# A minibinder against a lipoprotein, edit by edit

We start with an 85-residue minibinder that lays a long loop and two helices against its target, a lipoprotein.

The starting design: NEEEAEEGTNMFDENLSPRFQKRVIVFDIAHIILVIALFLIERKLKRKLKKGKISKKEKKKLEKKYKAEAIDYTLEFMEDMEKEL

The target, which may be one domain of the full protein: MPQANATDIKQSNINSCVDGAVKYKVASKSDATKLCKCTIGVRSNMTIGQMWEIESYAKDKKDPSSLPYVKTMQKDLQQCTVGLDLKQPQKPA

Computed backbone of the complex, before any changes:
């Protein structure tokens, strides 16, 4: 029986992503599921260092899409939104 | 704490501490929020450009402004989510 391996971690992240997307009214549960599976799949090889670099850019008000690996990933992430009815995030009630 | 994170480690690695796995979840949700916000900004400004309501130069200026606002909004979301988790 697999322990908390990479596949189980990704599924946990997908579930949290779906819950967040629905909570913040970004998408229906169906569209959120498609979005989250796609986007987490695209980021499946991302490292902690890359995550920190993106956060550092955001905190410095720099555009993270200037990073080469983000530009490549961003094209794939935009494909994840195709055909989905996505709304601007709203805080709950 | 540097001992809980390794820069070359995959963000979905099972060996990450539970605290750091929580951080990855927050990042995942925040990143999706930003991608959606950037998509909506680009779509809105592209429509305005096509309708002649703004110039190409004005589109670039507004895009830069709205991207900065979307980034700030996303950082606030991350802080709020970390308090809830």

The binder's loop runs alongside target residues M46 to G49, making backbone hydrogen bonds, while its F12 nestles among target side chains including I9 and I40. The first helix presents a largely hydrophobic face, interrupted by D28 and H31, which both engage the target's R43. The second helix adds nonpolar contacts and salt bridges. Every structure and outcome we discuss comes from a computational prediction, and none from a laboratory measurement.

## L16F

Our first candidate puts L16F in the binder's loop, and it scores below the starting design. Leucine rests against the target's I48. With phenylalanine, the binder cannot be placed reliably, so we can only suspect that the ring fits poorly there.

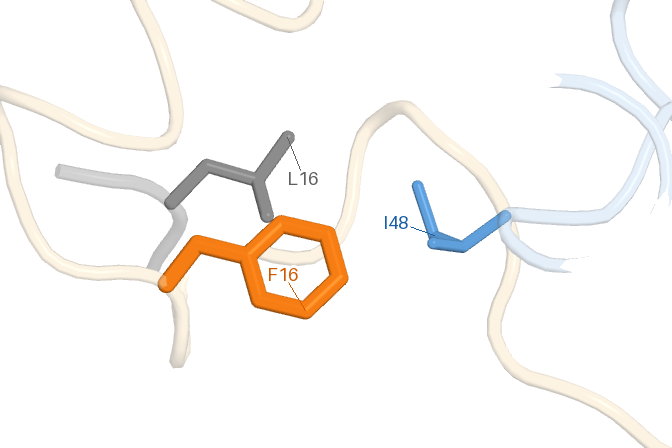
L16F beside target I48, with the old side chain in gray, the new one in orange and the target in blue. Here and below, any dashes link polar atoms that lie close in one sampled model; a bond that most other predictions lack is treated as absent in the text.

## M11N

The loop edit M11N is predicted to diminish binding. Methionine touches the target's M46, and their backbones share a hydrogen bond. The new complex is too uncertain to inspect, but a short, polar asparagine would plausibly give up the hydrophobic contact.

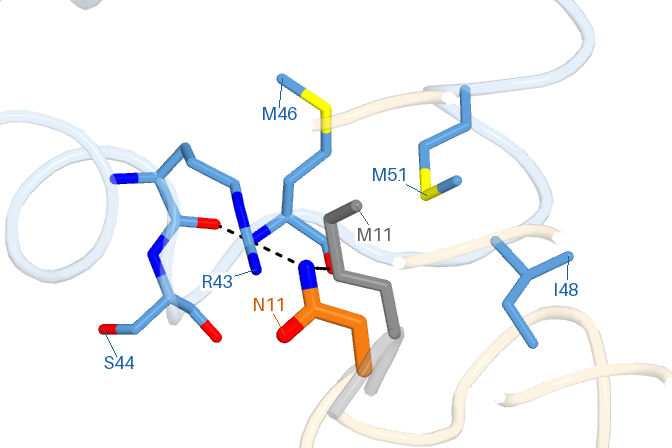
M11N among target residues including M46, I48 and M51.

## L16M

With L16M, predicted binding is weaker than at the start. Methionine is hydrophobic too, yet we get no dependable picture of it against the target's I48. Since both a ring and a flexible chain fall short, leucine's branched shape may be what matters.

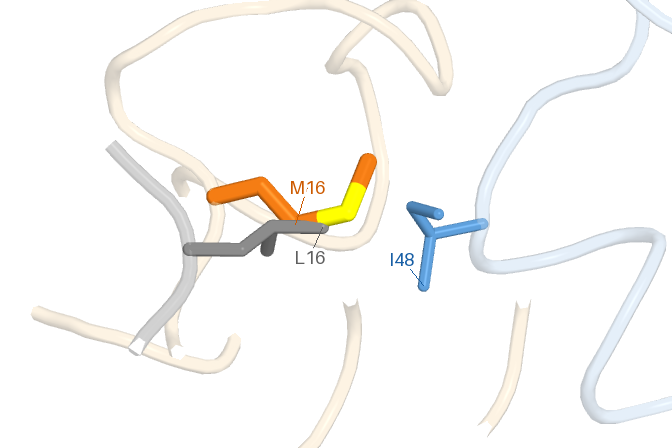
L16M next to the target's I48.

## E7A and I33H

This candidate combines E7A in the loop with I33H in the first helix, and it scores about level with the start. Alanine keeps the backbone hydrogen bonds to target T47 and G49, but loses the packing against G49 and W52. Histidine retains isoleucine's contact with target P89 and also reaches Y24. The edits might each be neutral, or they might cancel. Neither is kept.

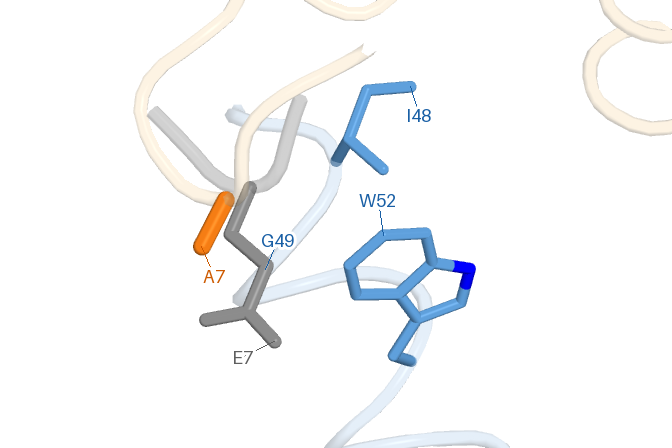
E7A near target I48, G49 and W52.

## H31N

H31N, in the first helix, is predicted to diminish binding. Histidine forms a hydrogen bond with the target's R43. Asparagine can accept hydrogen bonds as well, but may lack the reach, an idea we cannot check because the binder's placement becomes uncertain.

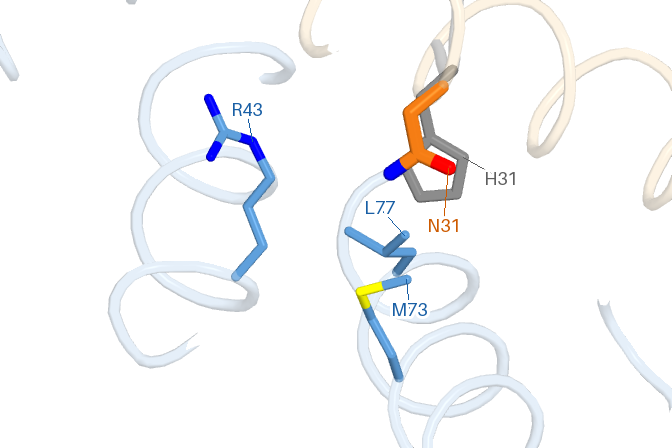
H31N with target R43, M73 and L77.

## E14Y

Back in the loop, E14Y scores below the starting design. Glutamate lies against the target's N5, whereas tyrosine yields no trustworthy arrangement. Either the added bulk or the lost charge could be responsible.

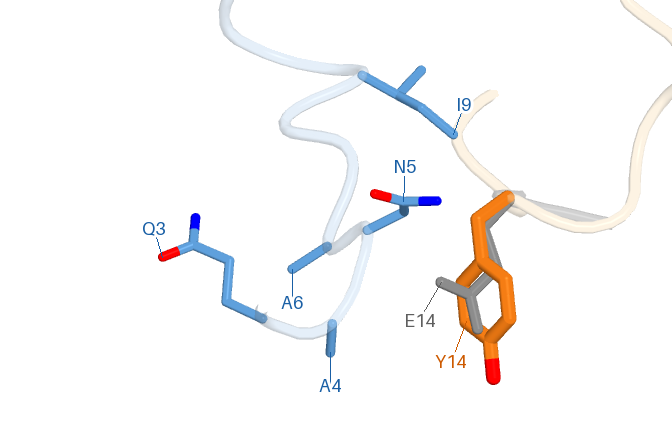
E14Y beside target Q3 to A6 and I9.

## E14Q

At the same position, E14Q gives weaker predicted binding. Again the complex is uncertain, so we cannot follow the contact with target N5. Glutamine is nearly glutamate's size, which makes lost charge the likelier common cause, although the starting contacts show no salt bridge here to explain it.

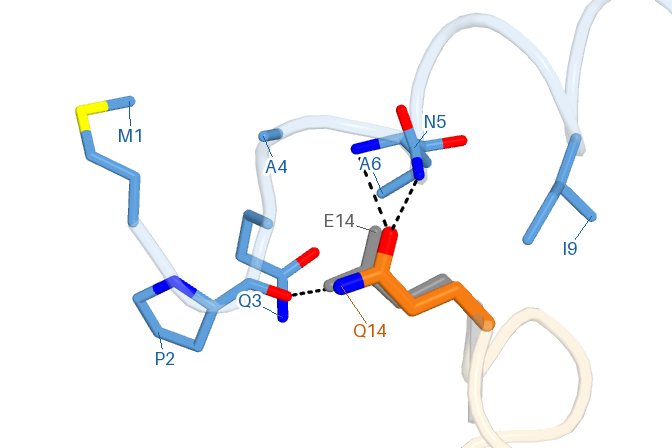
E14Q beside target M1 to A6 and I9.

## E7D

E7D leaves predicted binding about the same. The shorter aspartate preserves the backbone hydrogen bonds to target T47 and G49 and still touches W52, so side-chain length seems to matter little. The starting design remains the best design so far.

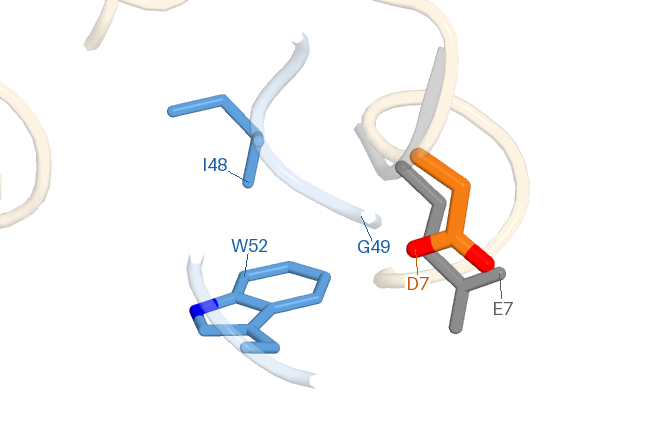
E7D with the target's I48, G49 and W52.

## F77M

In the second helix, F77M is predicted to boost binding. Both side chains lean on the target's Y24, so the differences lie elsewhere. Binder F12 now meets target R43, binder H31 meets target M73, and binder A37 gains a backbone hydrogen bond to target Q88, while binder I32 leaves target L35. Flexible methionine may let the binder settle differently. We carry F77M forward.

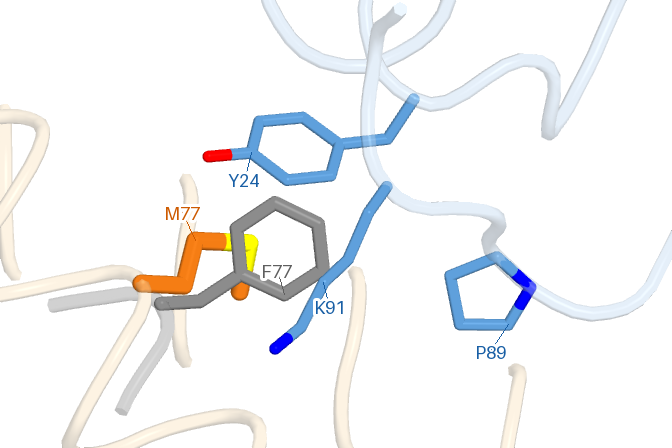
F77M near target Y24, P89 and K91.

## T9V

The loop edit T9V scores about the same as the best design so far. Threonine and valine have similar shapes, and both make the same backbone hydrogen bond with target I48, which needs no side-chain hydroxyl. Threonine stays.

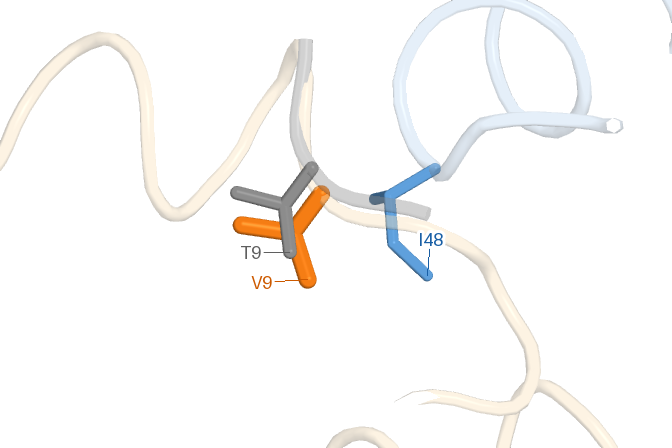
T9V alongside target I48.

## L75D and E76W

Together, L75D and E76W in the second helix leave predicted binding essentially unchanged. Leucine lies against target A58 and K59, while aspartate only grazes K61. Next door, tryptophan trades glutamate's salt bridge with target K91 for packing against Y24, K91 and P92. A gain may offset a loss, but we cannot separate them, and neither edit is kept.

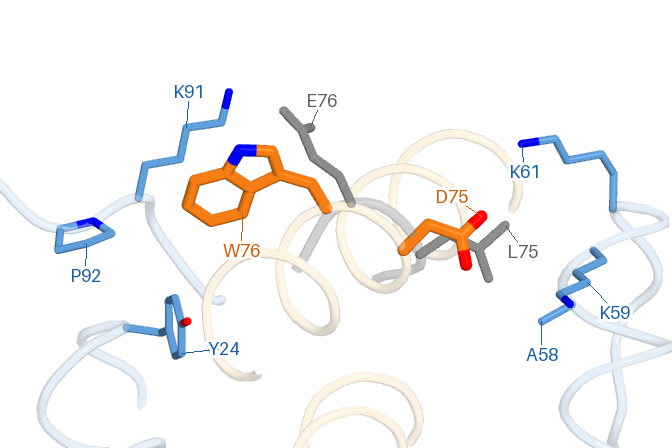
L75D and E76W with target residues including Y24, A58, K59 and K91.

## E7V

E7V scores on a par with the best design so far. Valine loses the hydrogen bond to target T47, but keeps the one to G49 and the contact with W52. This position appears to work mainly through its backbone. Glutamate stays.

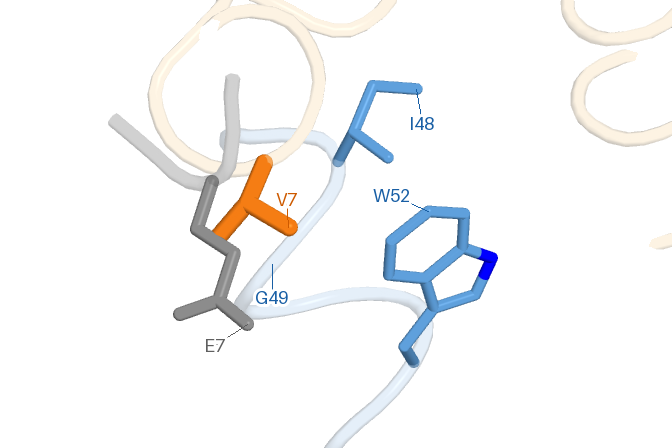
E7V near the target's I48, G49 and W52.

## V24L and I36F

With V24L and I36F, both in the first helix, predicted binding is far weaker. Beforehand, valine only brushes target N13, I48 and M51, while isoleucine sits among target V26, L35 and L86. Afterward, the binder has no reliable placement. Both edits add bulk, so crowding is a reasonable guess, but we cannot blame either alone.

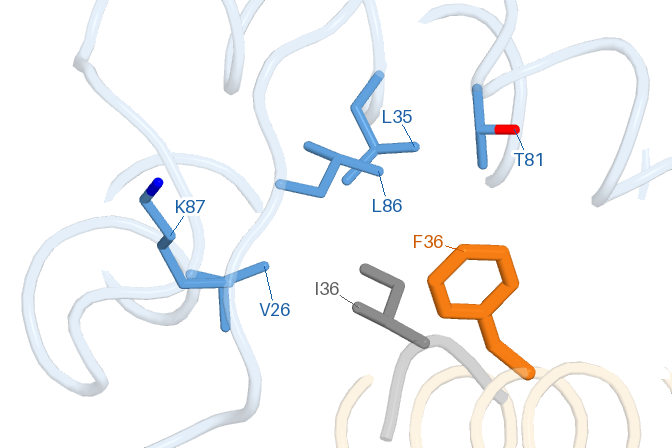
I36F among target residues including V26, L35 and L86.

## N10L

In the loop, N10L makes no appreciable difference to predicted binding. Asparagine's hydrogen bond to the backbone of target S44 gives way to a leucine contact with target N45. That bond seems replaceable, but the edit is not carried forward.

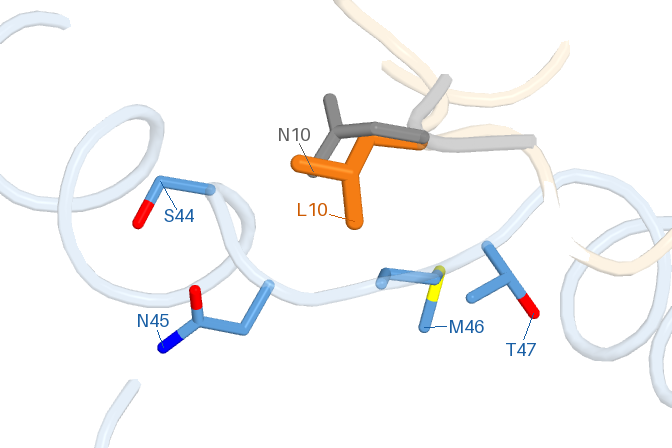
N10L along target S44 to T47.

## Y73F

Y73F, in the second helix, scores above the best design so far. Removing the hydroxyl costs a hydrogen bond to the backbone of target K91, yet the ring keeps its contacts with target Y24, P89 and K91 and adds Q90. Perhaps it sits more comfortably without a polar group to satisfy. Y73F joins F77M.

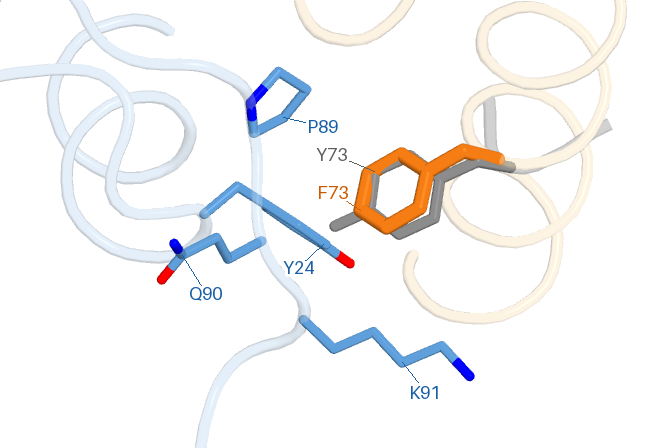
Y73F with target Y24, P89, Q90 and K91.

## A68M

With A68M in the second helix, predicted binding holds steady. Alanine has no lasting contact with the target, and the longer methionine reaches the target's K61. An added contact need not bring a benefit, and this candidate is set aside.

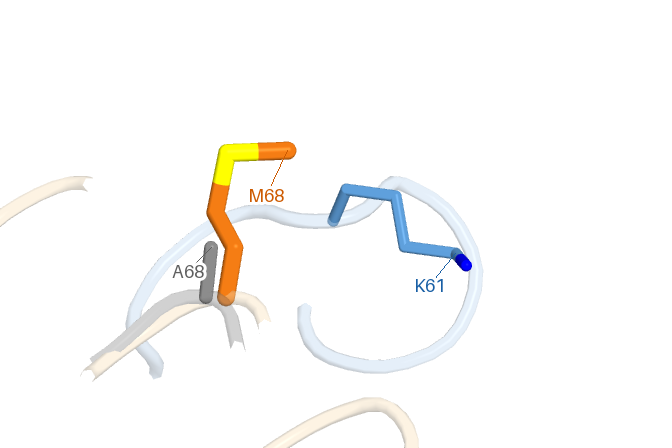
A68M next to target K61.

## L38F and A68M

Pairing L38F in the first helix with A68M is predicted to boost binding. Leucine hardly reaches the target's D63, whereas phenylalanine rests against it, and methionine now touches both target K61 and D63. Since A68M alone changes little, L38F appears to make the difference, perhaps by covering more surface, though it may need the methionine's help. We keep both edits.

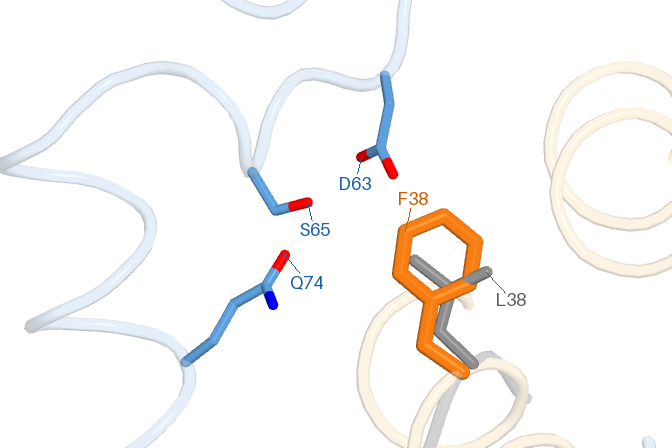
L38F near target D63, S65 and Q74.

## D28N

With D28N in the first helix, predicted binding is stronger. Aspartate forms a salt bridge with target R43. Asparagine instead hydrogen-bonds to both R43 and N13 of the target, and touches its I40. An amide can donate as well as accept hydrogen bonds, and is less costly to bury than a charge, which may suit this partly hydrophobic spot. D28N is carried forward.

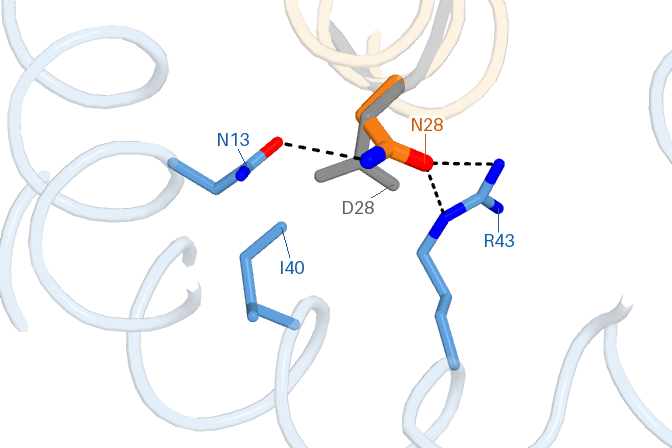
D28N among target N13, I40 and R43.

## F38R

F38R scores far below the best design so far. Arginine replaces the ring's contact with target D63 by a salt bridge, which sounds attractive. But contacts shift elsewhere: binder I33 loses target V26 and binder V35 loses target Q74, while others form, such as binder M11 with target M51. These shifts do not clearly explain so large a drop. Possibly the salt bridge cannot repay the lost aromatic packing and the cost of drawing charges out of water. Phenylalanine stays.

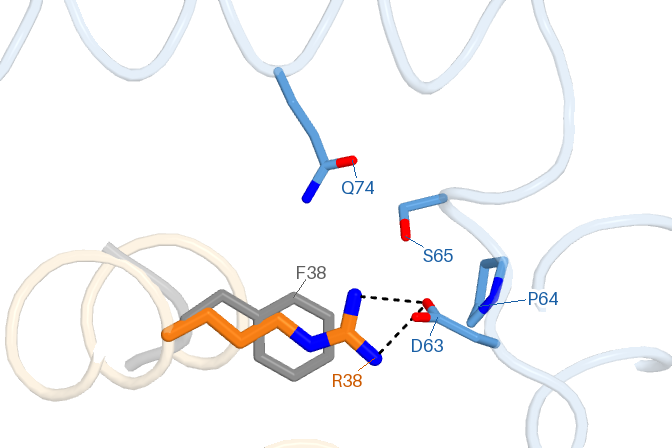
F38R with target D63, P64, S65 and Q74.

## D28N, L38F, A68M, Y73F and F77M together

The best design overall carries these five edits. It scores far above the start, and its interface is predicted with confidence.

Its sequence: NEEEAEEGTNMFDENLSPRFQKRVIVFNIAHIILVIAFFLIERKLKRKLKKGKISKKEKKKLEKKYKMEAIDFTLEMMEDMEKEL

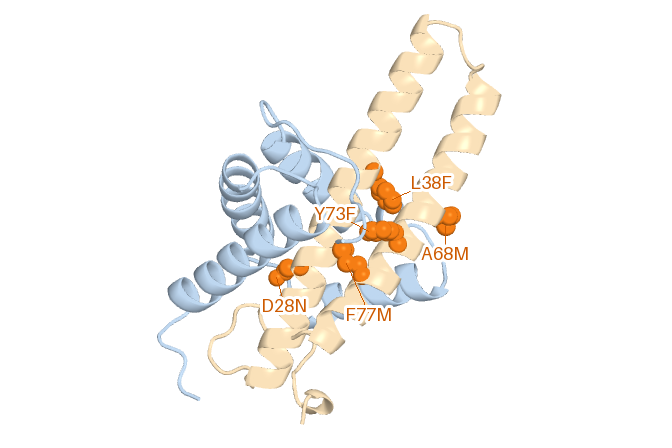
The final complex, with the target in pale blue, the binder in pale orange and the side chains that differ from the start as orange spheres.

So what does this target want from a binder? The predictions favor a loop whose backbone, at binder positions 7, 9 and 11, pairs with target G49, I48 and M46, with binder F12 tucked in nearby. Binder positions 7, 9 and 10 tolerate the replacements tried. Methionine at 11, glutamate at 14 and leucine at 16 are each preferred to their tested alternatives.

Along the first helix, the modelled interface rests on a hydrophobic face, including binder F20, F27, I32 and I36, around a polar center facing target R43. There the predictions favor a neutral amide at binder position 28 and histidine at 31. Farther along, they favor phenylalanine at 38, accompanied by methionine at 68, against target D63. On the second helix, they prefer phenylalanine at 73 and flexible methionine at 77, both against target Y24.

They argue against a polar asparagine at binder position 11, losing the charge at 14, reshaping 16, shortening 31, or enlarging 24 and 36 together. They also disfavor arginine at 38, despite its acidic partner. At both 28 and 38, a well-fitting neutral side chain is predicted to bind better than one that makes a salt bridge.